# An antibody Fv against a bacterial SmpA/OmlA lipoprotein

Target, a lipoprotein SmpA/OmlA domain-containing protein: MKRLLMALPLVFIVGCSGFATKTEGTKIKKESVLQIEPGTTTRQMIIDEFGEPSSVKTENGTEKMTYIFKEKKTPSYLGGLVENETRSKEETKTLEVTISDDVVRTFRFKSAEE

Starting antibody Fv: VH: QVQLVQSGAEVKKPGSSVKVSCKASGGIFSEYIIHWVRQAPGQGLEWMGGIWLIFDKTDYNQRFKGRVTITADESTSTAYMELSSLRSEDTAVYYCARDHEEFSSAGVLAYWGQGTLVTVSS VL: DIVMTQTPLSLSVTPGQPASISCRSSQSRPHKGLKLFIHWYLQKPGQSPQLLIYFTSNRASGVPDRFSGSGSGTDFTLKISRVEAEDVGVYYCMQSLRLPPTFGQGTKLEIK

Predicted starting complex, target first:
């Protein structure tokens, strides 16, 4: 029996796979959206929770604040040295909040993937 | 185009259950609320409950005291309403409705199914 | 529950004449800081309800401008400036701000 059997760790060719993640905007937590209560949640409470909106539109005393969060994941290899842009995926989450008389009247939450 | 297509009319005996389906097209199914509203013959409209899949949220009118179960299947874009322990007073047309795309949380019932007549007779 | 009360419950109108339907809520501000807004639906004979007016005064897509909504506090009104034969059916007001959403009893509109 040869006494030179060294247990070297196996190098896995795929062992550096992962994702390069790029984000735009502030993350919109579903739990926080579900806590919005029309008639009770104020404009300031929305700003305190979600920050400054991406856009604001005002019409007839009604204000629509829009929050957009984008997340792009690109497959990466070799510890992030190689990226496959052709297989990247982007998710867009949108929260629209309609404000009347300083309180939330309604809201809508959307999610899309490209 | 937004379209809500419901299952066909049913005749049921007292004490049984009925499950009405509502297939929705147009838009992303999980983003809007599917509501259920019933109308007894010659009577007004009564809200039964609603399901909002993006939040895994289901709300019920307390008048039905757990006799109503609302579910949905995102893969088929279909909502279901099951009413158990049927009584003759449950004879009604059952509607599904979808909220307005701009005002999801507001309960503005912008789109309606054709209705499903459920007759409960002894 | 917020009770919505419609008057009249039945209405007969000569074609071309105006019609007015009132809807009164049991509460004016069911949530702190938000006014009550209501929606109006028409159910034509043998049909599903259809949205006419949302948030008190906004016409839904495809609704003729002879339909208008107004009101505030507890008192809301749907007006038809000139009634046409196609306007027959039952009109319902609705609040959806507080669970459960509730409808008025309905107002049946007929042509004389």
């Amino acid at each position: 029996m040869k006494r030179l059997l060294m247990a070297l760790p196996l190098v896995f060719i795929v062992g550096c796979s992962g994702f390069a993640t790029k984000t735009e905007g502030t993350k919109i937590k579903k739990e926080s959206v579900l806590q919005i209560e029309p008639g009770t949640t104020t404009r300031q409470m929305i700003i305190d929770e979600f920050g400054e909106p991406s856009s604001v539109k005002t019409e007839n005393g009604t204000e629509k604040m829009t929050y957009i969060f984008k997340e792009k994941k690109t497959p990466s290899y070799l510890g992030g040295l190689v990226e496959n842009e052709t297989r990247s995926k982007e998710e867009t989450k949108t929260l629209e909040v309609t404000i009347s008389d300083d309180v939330v009247r309604t809201f809508r939450f959307k999610s899309a993937e490209e | 185009q937004v379209q809500l297509v419901q299952s066909g009319a049913e005749v049921k005996k007292p004490g049984s259950s009925v499950k009405v389906s509502c297939k929705a097209s147009g838009g992303i199914f999980s983003e809007y609320i599917i509501h259920w509203v019933r109308q007894a013959p010659g009577q007004g409209l009564e809200w039964m409950g609603g399901i909002w899949l993006i939040f895994d949220k289901t709300d019920y009118n307390q008048r039905f005291k757990g006799r109503v179960t609302i579910t949905a299947d995102e893969s088929t874009s279909t909502a279901y309403m099951e009413l158990s322990s049927l009584r003759s007073e449950d004879t009604a047309v059952y509607y599904c409705a979808r909220d307005h795309e701009e005002f999801s949380s507001a309960g503005v019932l912008a789109y309606w199914g054709q209705g499903t007549l459920v007759t409960v007779s002894s | 529950d917020i009770v919505m009360t419609q008057t009249p419950l039945s209405l007969s109108v000569t074609p071309g004449q105006p019609a007015s339907i009132s809807c009164r809520s049991s509460q004016s501000r069911p949530h702190k800081g938000l006014k009550l807004f209501i929606h109006w639906y028409l159910q034509k004979p043998g049909q599903s309800p259809q949205l006419l007016i949302y948030f008190t005064s906004n016409r839904a897509s495809g609704v003729p401008d002879r339909f208008s909504g107004s009101g505030s506090g507890t008192d809301f009104t749907l007006k038809i400036s000139r009634v046409e034969a196609e306007d027959v059916g039952v009109y319902y007001c609705m609040q959806s701000l507080r669970l459960p959403p509730t409808f008025g009893q309905g107002t049946k509109l007929e042509i004389k």

The site on the target comprised a strand from V103 to S111, a helical patch of K30, V33 and L34, and loops bearing P38, G39 and D101. Binder residues are marked heavy or light, and all others belong to the target. Numbering is sequential along each chain.

All structures and outcomes here were computed, and none was measured in an assay. Each step was made on, and compared with, the best design so far, called the reference.

## The target loops and the strand

The first step changed G to Y at light position 33, where glycine had only grazed target G39, D101 and V103. Predicted binding far surpassed that of the starting design, and the variant became the reference. The tyrosine packed against G39 and V103, probably covering surface that glycine could not reach. Nearby, light F37 gained contact with P38 and G39, while light L34 left G39 and V103.

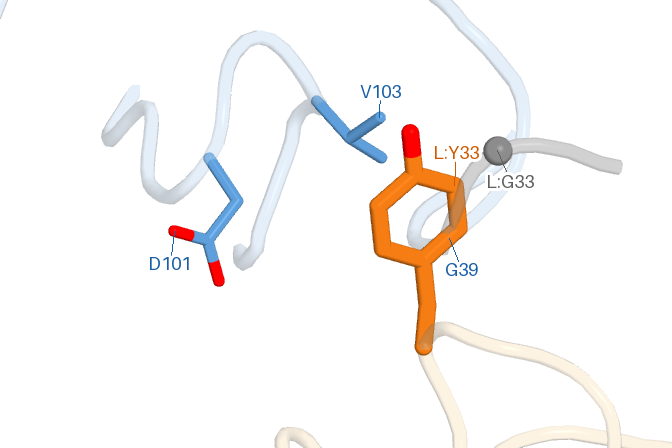
G to Y at light 33, with the old binder laid onto the new pose, the old residue gray, the new orange, and target G39, D101 and V103 blue. Only one of the repeated predictions is pictured each time, with dashes for its possible hydrogen bonds; the discussion ignores those that don't recur across predictions.

Next came S to V at heavy position 104, whose serine had lightly brushed T106, F107 and R108. The computed call was that binding went up, and valine was carried forward. It rested against R108 and made a backbone-to-backbone hydrogen bond with F107, although hydrogen bonds from heavy E31 to S111 and heavy S105 to T106 were lost. A nonpolar side chain may suit the aliphatic stem of the arginine.

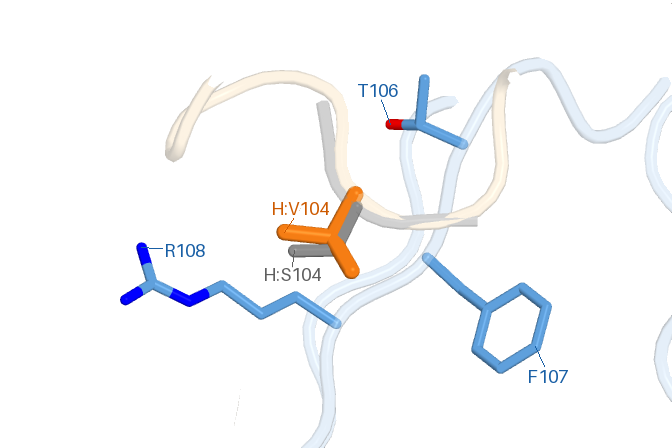
S to V at heavy 104, with target T106, F107 and R108.

## The basic residues of the strand

The substitution of E to Q at heavy position 31 altered a residue that had formed a salt bridge with R108 and packed against K110. In predicted binding, the advantage lay heavily with the reference. Glutamine still touched K110 and hydrogen-bonded to the S111 backbone, but the salt bridge disappeared, as did the packing of heavy Y32 on R108 and the bond between heavy V104 and F107. Since the two side chains are similar in size, the charge was probably what mattered.

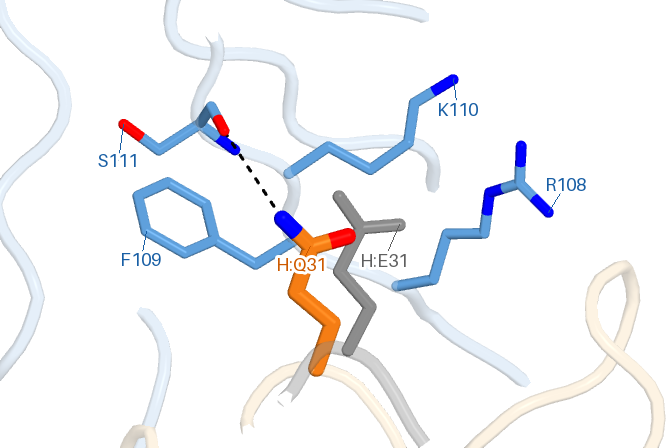
E to Q at heavy 31, with target R108, F109, K110 and S111.

The following step changed F to R at light position 37, where the ring had lain against P38, G39 and R105. Relative to the reference, the variant was modelled as a much poorer binder. Arginine hydrogen-bonded to the R105 backbone but did not reproduce the packing, and heavy V104 and light Y33 lost hydrogen bonds. Trading a broad nonpolar face for a positive charge beside R105 was the likely cost.

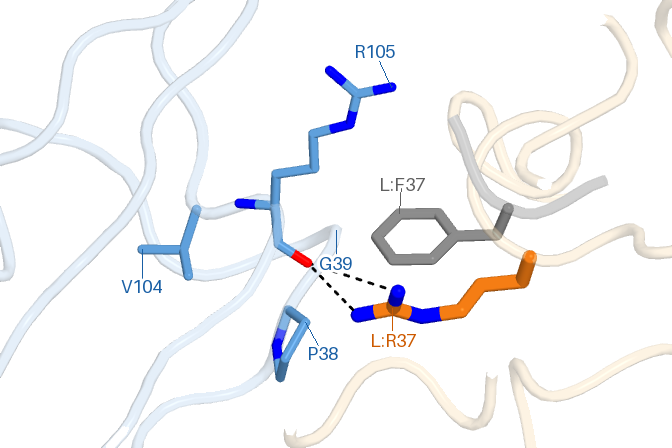
F to R at light 37, with target P38, G39, V104 and R105.

E to A at heavy position 31 was then combined with Y to M at light position 33. The glutamate had engaged R108 and K110, while the tyrosine had covered G39 and V103 and hydrogen-bonded to the D101 backbone. There was reason to expect much weaker binding, and the pair was dropped. The complex could not be modelled with confidence, so no new contacts could be read and neither substitution could be singled out.

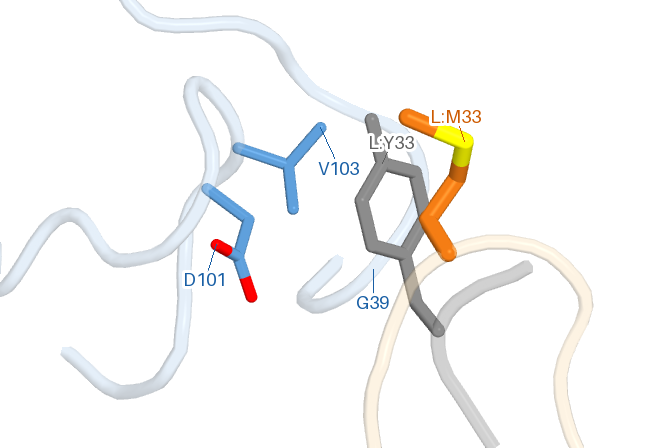
Y to M at light 33, with target G39, D101 and V103.

## The helical patch

The change of F to Y at heavy position 55 added a hydroxyl to a ring that had sat among K30, V33, L34 and F109. Predicted binding trailed far behind that of the reference. No reliable pose emerged to explain this, though a hydroxyl may be hard to accommodate on such a largely nonpolar surface.

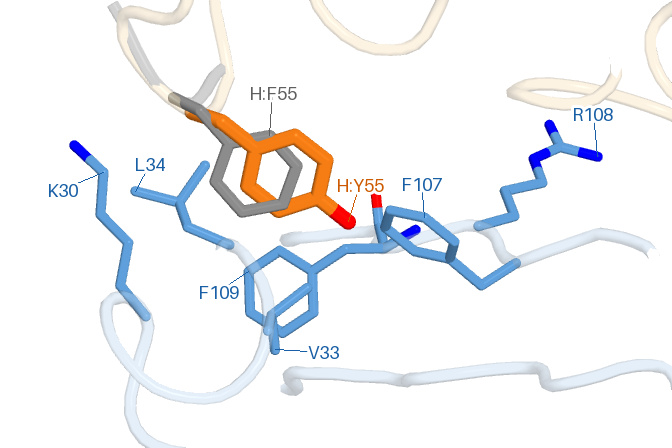
F to Y at heavy 55, with target K30, V33, L34, F107, R108 and F109.

## The light chain around G39

One step paired Y to R at light position 33 with L to H at light position 97. The tyrosine had contacted G39, D101 and V103, whereas the leucine had scarcely reached P38 and G39. The prediction was that binding went down, and the reference stood. Arginine formed a salt bridge with D102 and histidine packed against G39, but light F37 lost P38 and G39. The new ion pair apparently did not repay the lost aromatic packing, although the two substitutions were not tested apart.

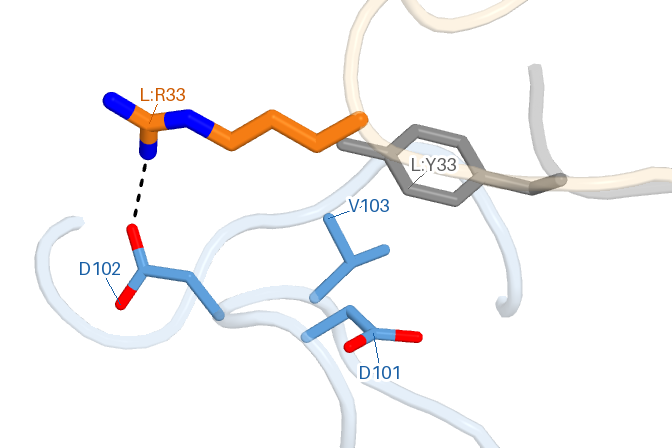
Y to R at light 33, with the old binder laid onto the new pose, and target D101, D102 and V103.

Another joined E to Q at heavy position 101 with L to F at light position 97. The glutamate had hydrogen-bonded to R108 through its backbone, and the leucine lay at the fringe of P38 and G39. The computed comparison was a tie, and neither substitution was kept. Glutamine preserved the backbone bond, which needs no particular side chain, and phenylalanine settled against G39 without evident benefit.

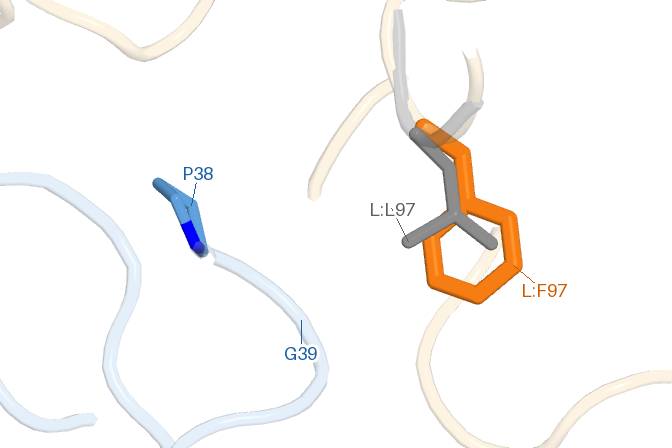
L to F at light 97, with target P38 and G39.

Y to L at light position 33 and F to N at light position 37 then replaced the rings that had together contacted P38, G39, D101, V103 and R105. Relative to the reference, this made a far poorer predicted binder. Leucine retained only V103, and asparagine hardly met R105. Light L34 picked up G39, but the smaller side chains probably covered the loops too sparsely; the share due to each was unknown.

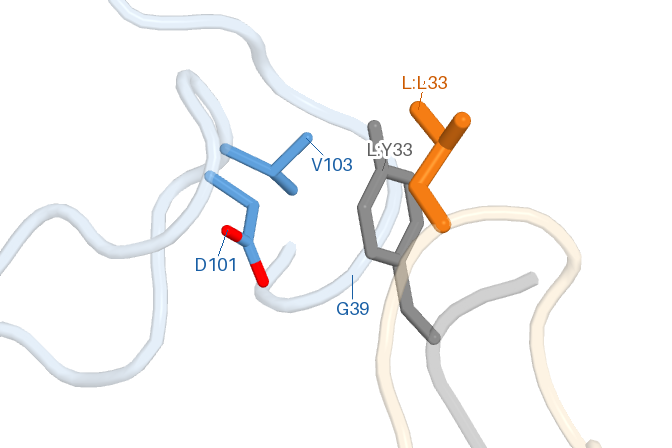
Y to L at light 33, with target G39, D101 and V103.

## The heavy chain between helix and strand

The next step combined F to L at heavy position 55 with A to S at heavy position 106. The phenylalanine had touched K30, V33, L34 and F109, and the alanine had rested on T106. There was reason to expect stronger binding, and both substitutions entered the reference. Leucine kept V33, L34 and F109, while serine hydrogen-bonded to T106 and the R105 backbone. Heavy V104 also gained a backbone bond to T106, and heavy I54 lost one to K30. Added polar contacts with preserved nonpolar packing could explain the gain, but neither substitution could be credited alone.

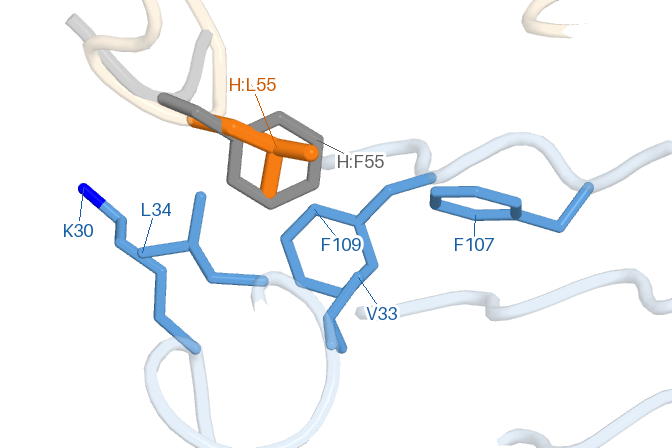
F to L at heavy 55, with target K30, V33, L34, F107 and F109.

## CDR-H3 along the strand

V to I at heavy position 104 enlarged a residue that had packed against R108 and bonded through its backbone to T106 and F107. Predicted binding resembled that of the reference, so valine stayed. Isoleucine held the F107 and R108 contacts, while heavy S106 exchanged its hydrogen bonds for packing on T106. The extra carbon seemed to offer no net gain.

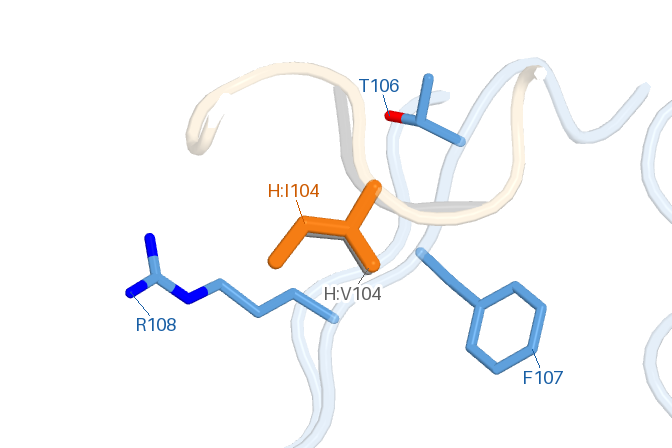
V to I at heavy 104, with target T106, F107 and R108.

F to Y at heavy position 103 modified a ring that had only skimmed R105 and T106. The computed call was flat, and the reference was retained. Tyrosine made equally little contact, which probably left its hydroxyl with nothing to contribute.

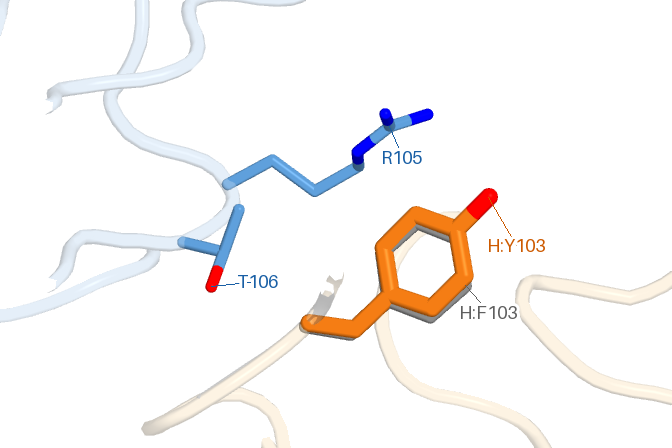
F to Y at heavy 103, with target R105 and T106.

V to P at heavy position 104 again replaced the valine that had contacted T106, F107 and R108. Predicted binding was tied, and proline was not adopted. It lacked the backbone hydrogen bonds but still lay against R108, and heavy L55 gained contact with F107. Nonpolar packing, common to valine, isoleucine and proline, may therefore have mattered more here than those bonds.

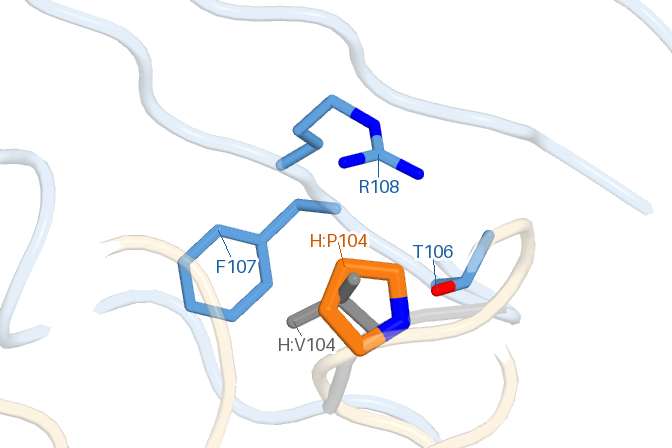
V to P at heavy 104, with target T106, F107 and R108.

E to R at heavy position 101 reversed the charge of a residue whose backbone had bonded to R108. The variant was modelled as an equivalent binder, leaving the reference unchanged. The bond persisted, as it had with glutamine, suggesting that this position acted through its main chain.

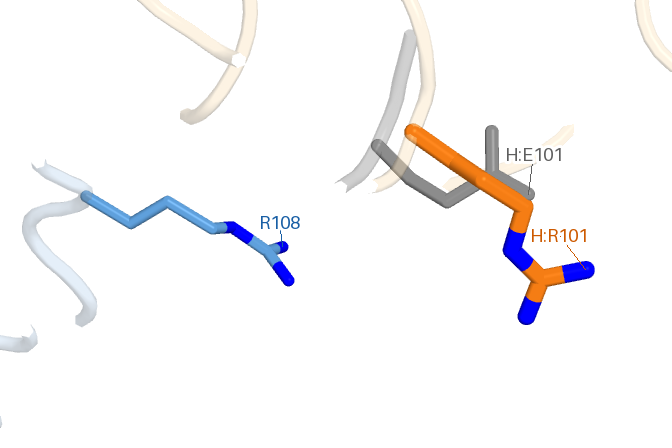
E to R at heavy 101, with target R108.

## The interface as a whole

The best design carried light Y33 and heavy L55, V104 and S106. Its interface was modelled with confidence, and its predicted binding far exceeded that of the start.

Final sequence: VH: QVQLVQSGAEVKKPGSSVKVSCKASGGIFSEYIIHWVRQAPGQGLEWMGGIWLILDKTDYNQRFKGRVTITADESTSTAYMELSSLRSEDTAVYYCARDHEEFVSSGVLAYWGQGTLVTVSS VL: DIVMTQTPLSLSVTPGQPASISCRSSQSRPHKYLKLFIHWYLQKPGQSPQLLIYFTSNRASGVPDRFSGSGSGTDFTLKISRVEAEDVGVYYCMQSLRLPPTFGQGTKLEIK

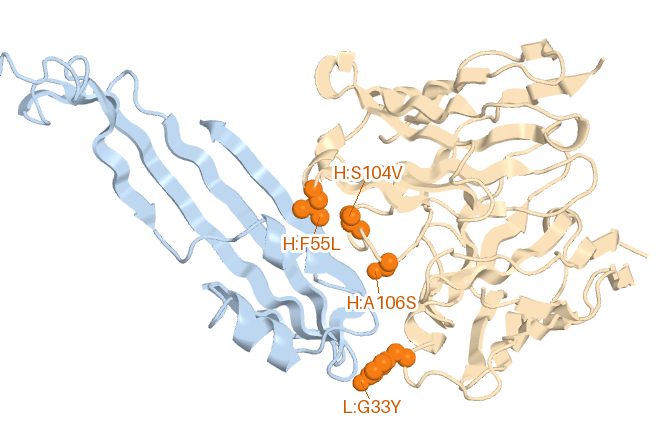
The final complex, with the target pale blue, the binder pale orange, and side chains that differ from the start as orange spheres.

The predictions favored an acidic side chain at heavy 31 to pair with target R108, and aromatic rings at light 33 and 37 to cover the surface around G39, V103 and R105. They also favored a nonpolar residue at heavy 104 against R108 and, as a pair, leucine at heavy 55 on the helical patch with a hydrogen-bonding serine at heavy 106 beside T106. Heavy 101 and 103 tolerated the substitutions tried. The changes to avoid, on these predictions, were neutralizing heavy 31, adding a ring hydroxyl at heavy 55, and exchanging the two light-chain rings for charged or smaller side chains.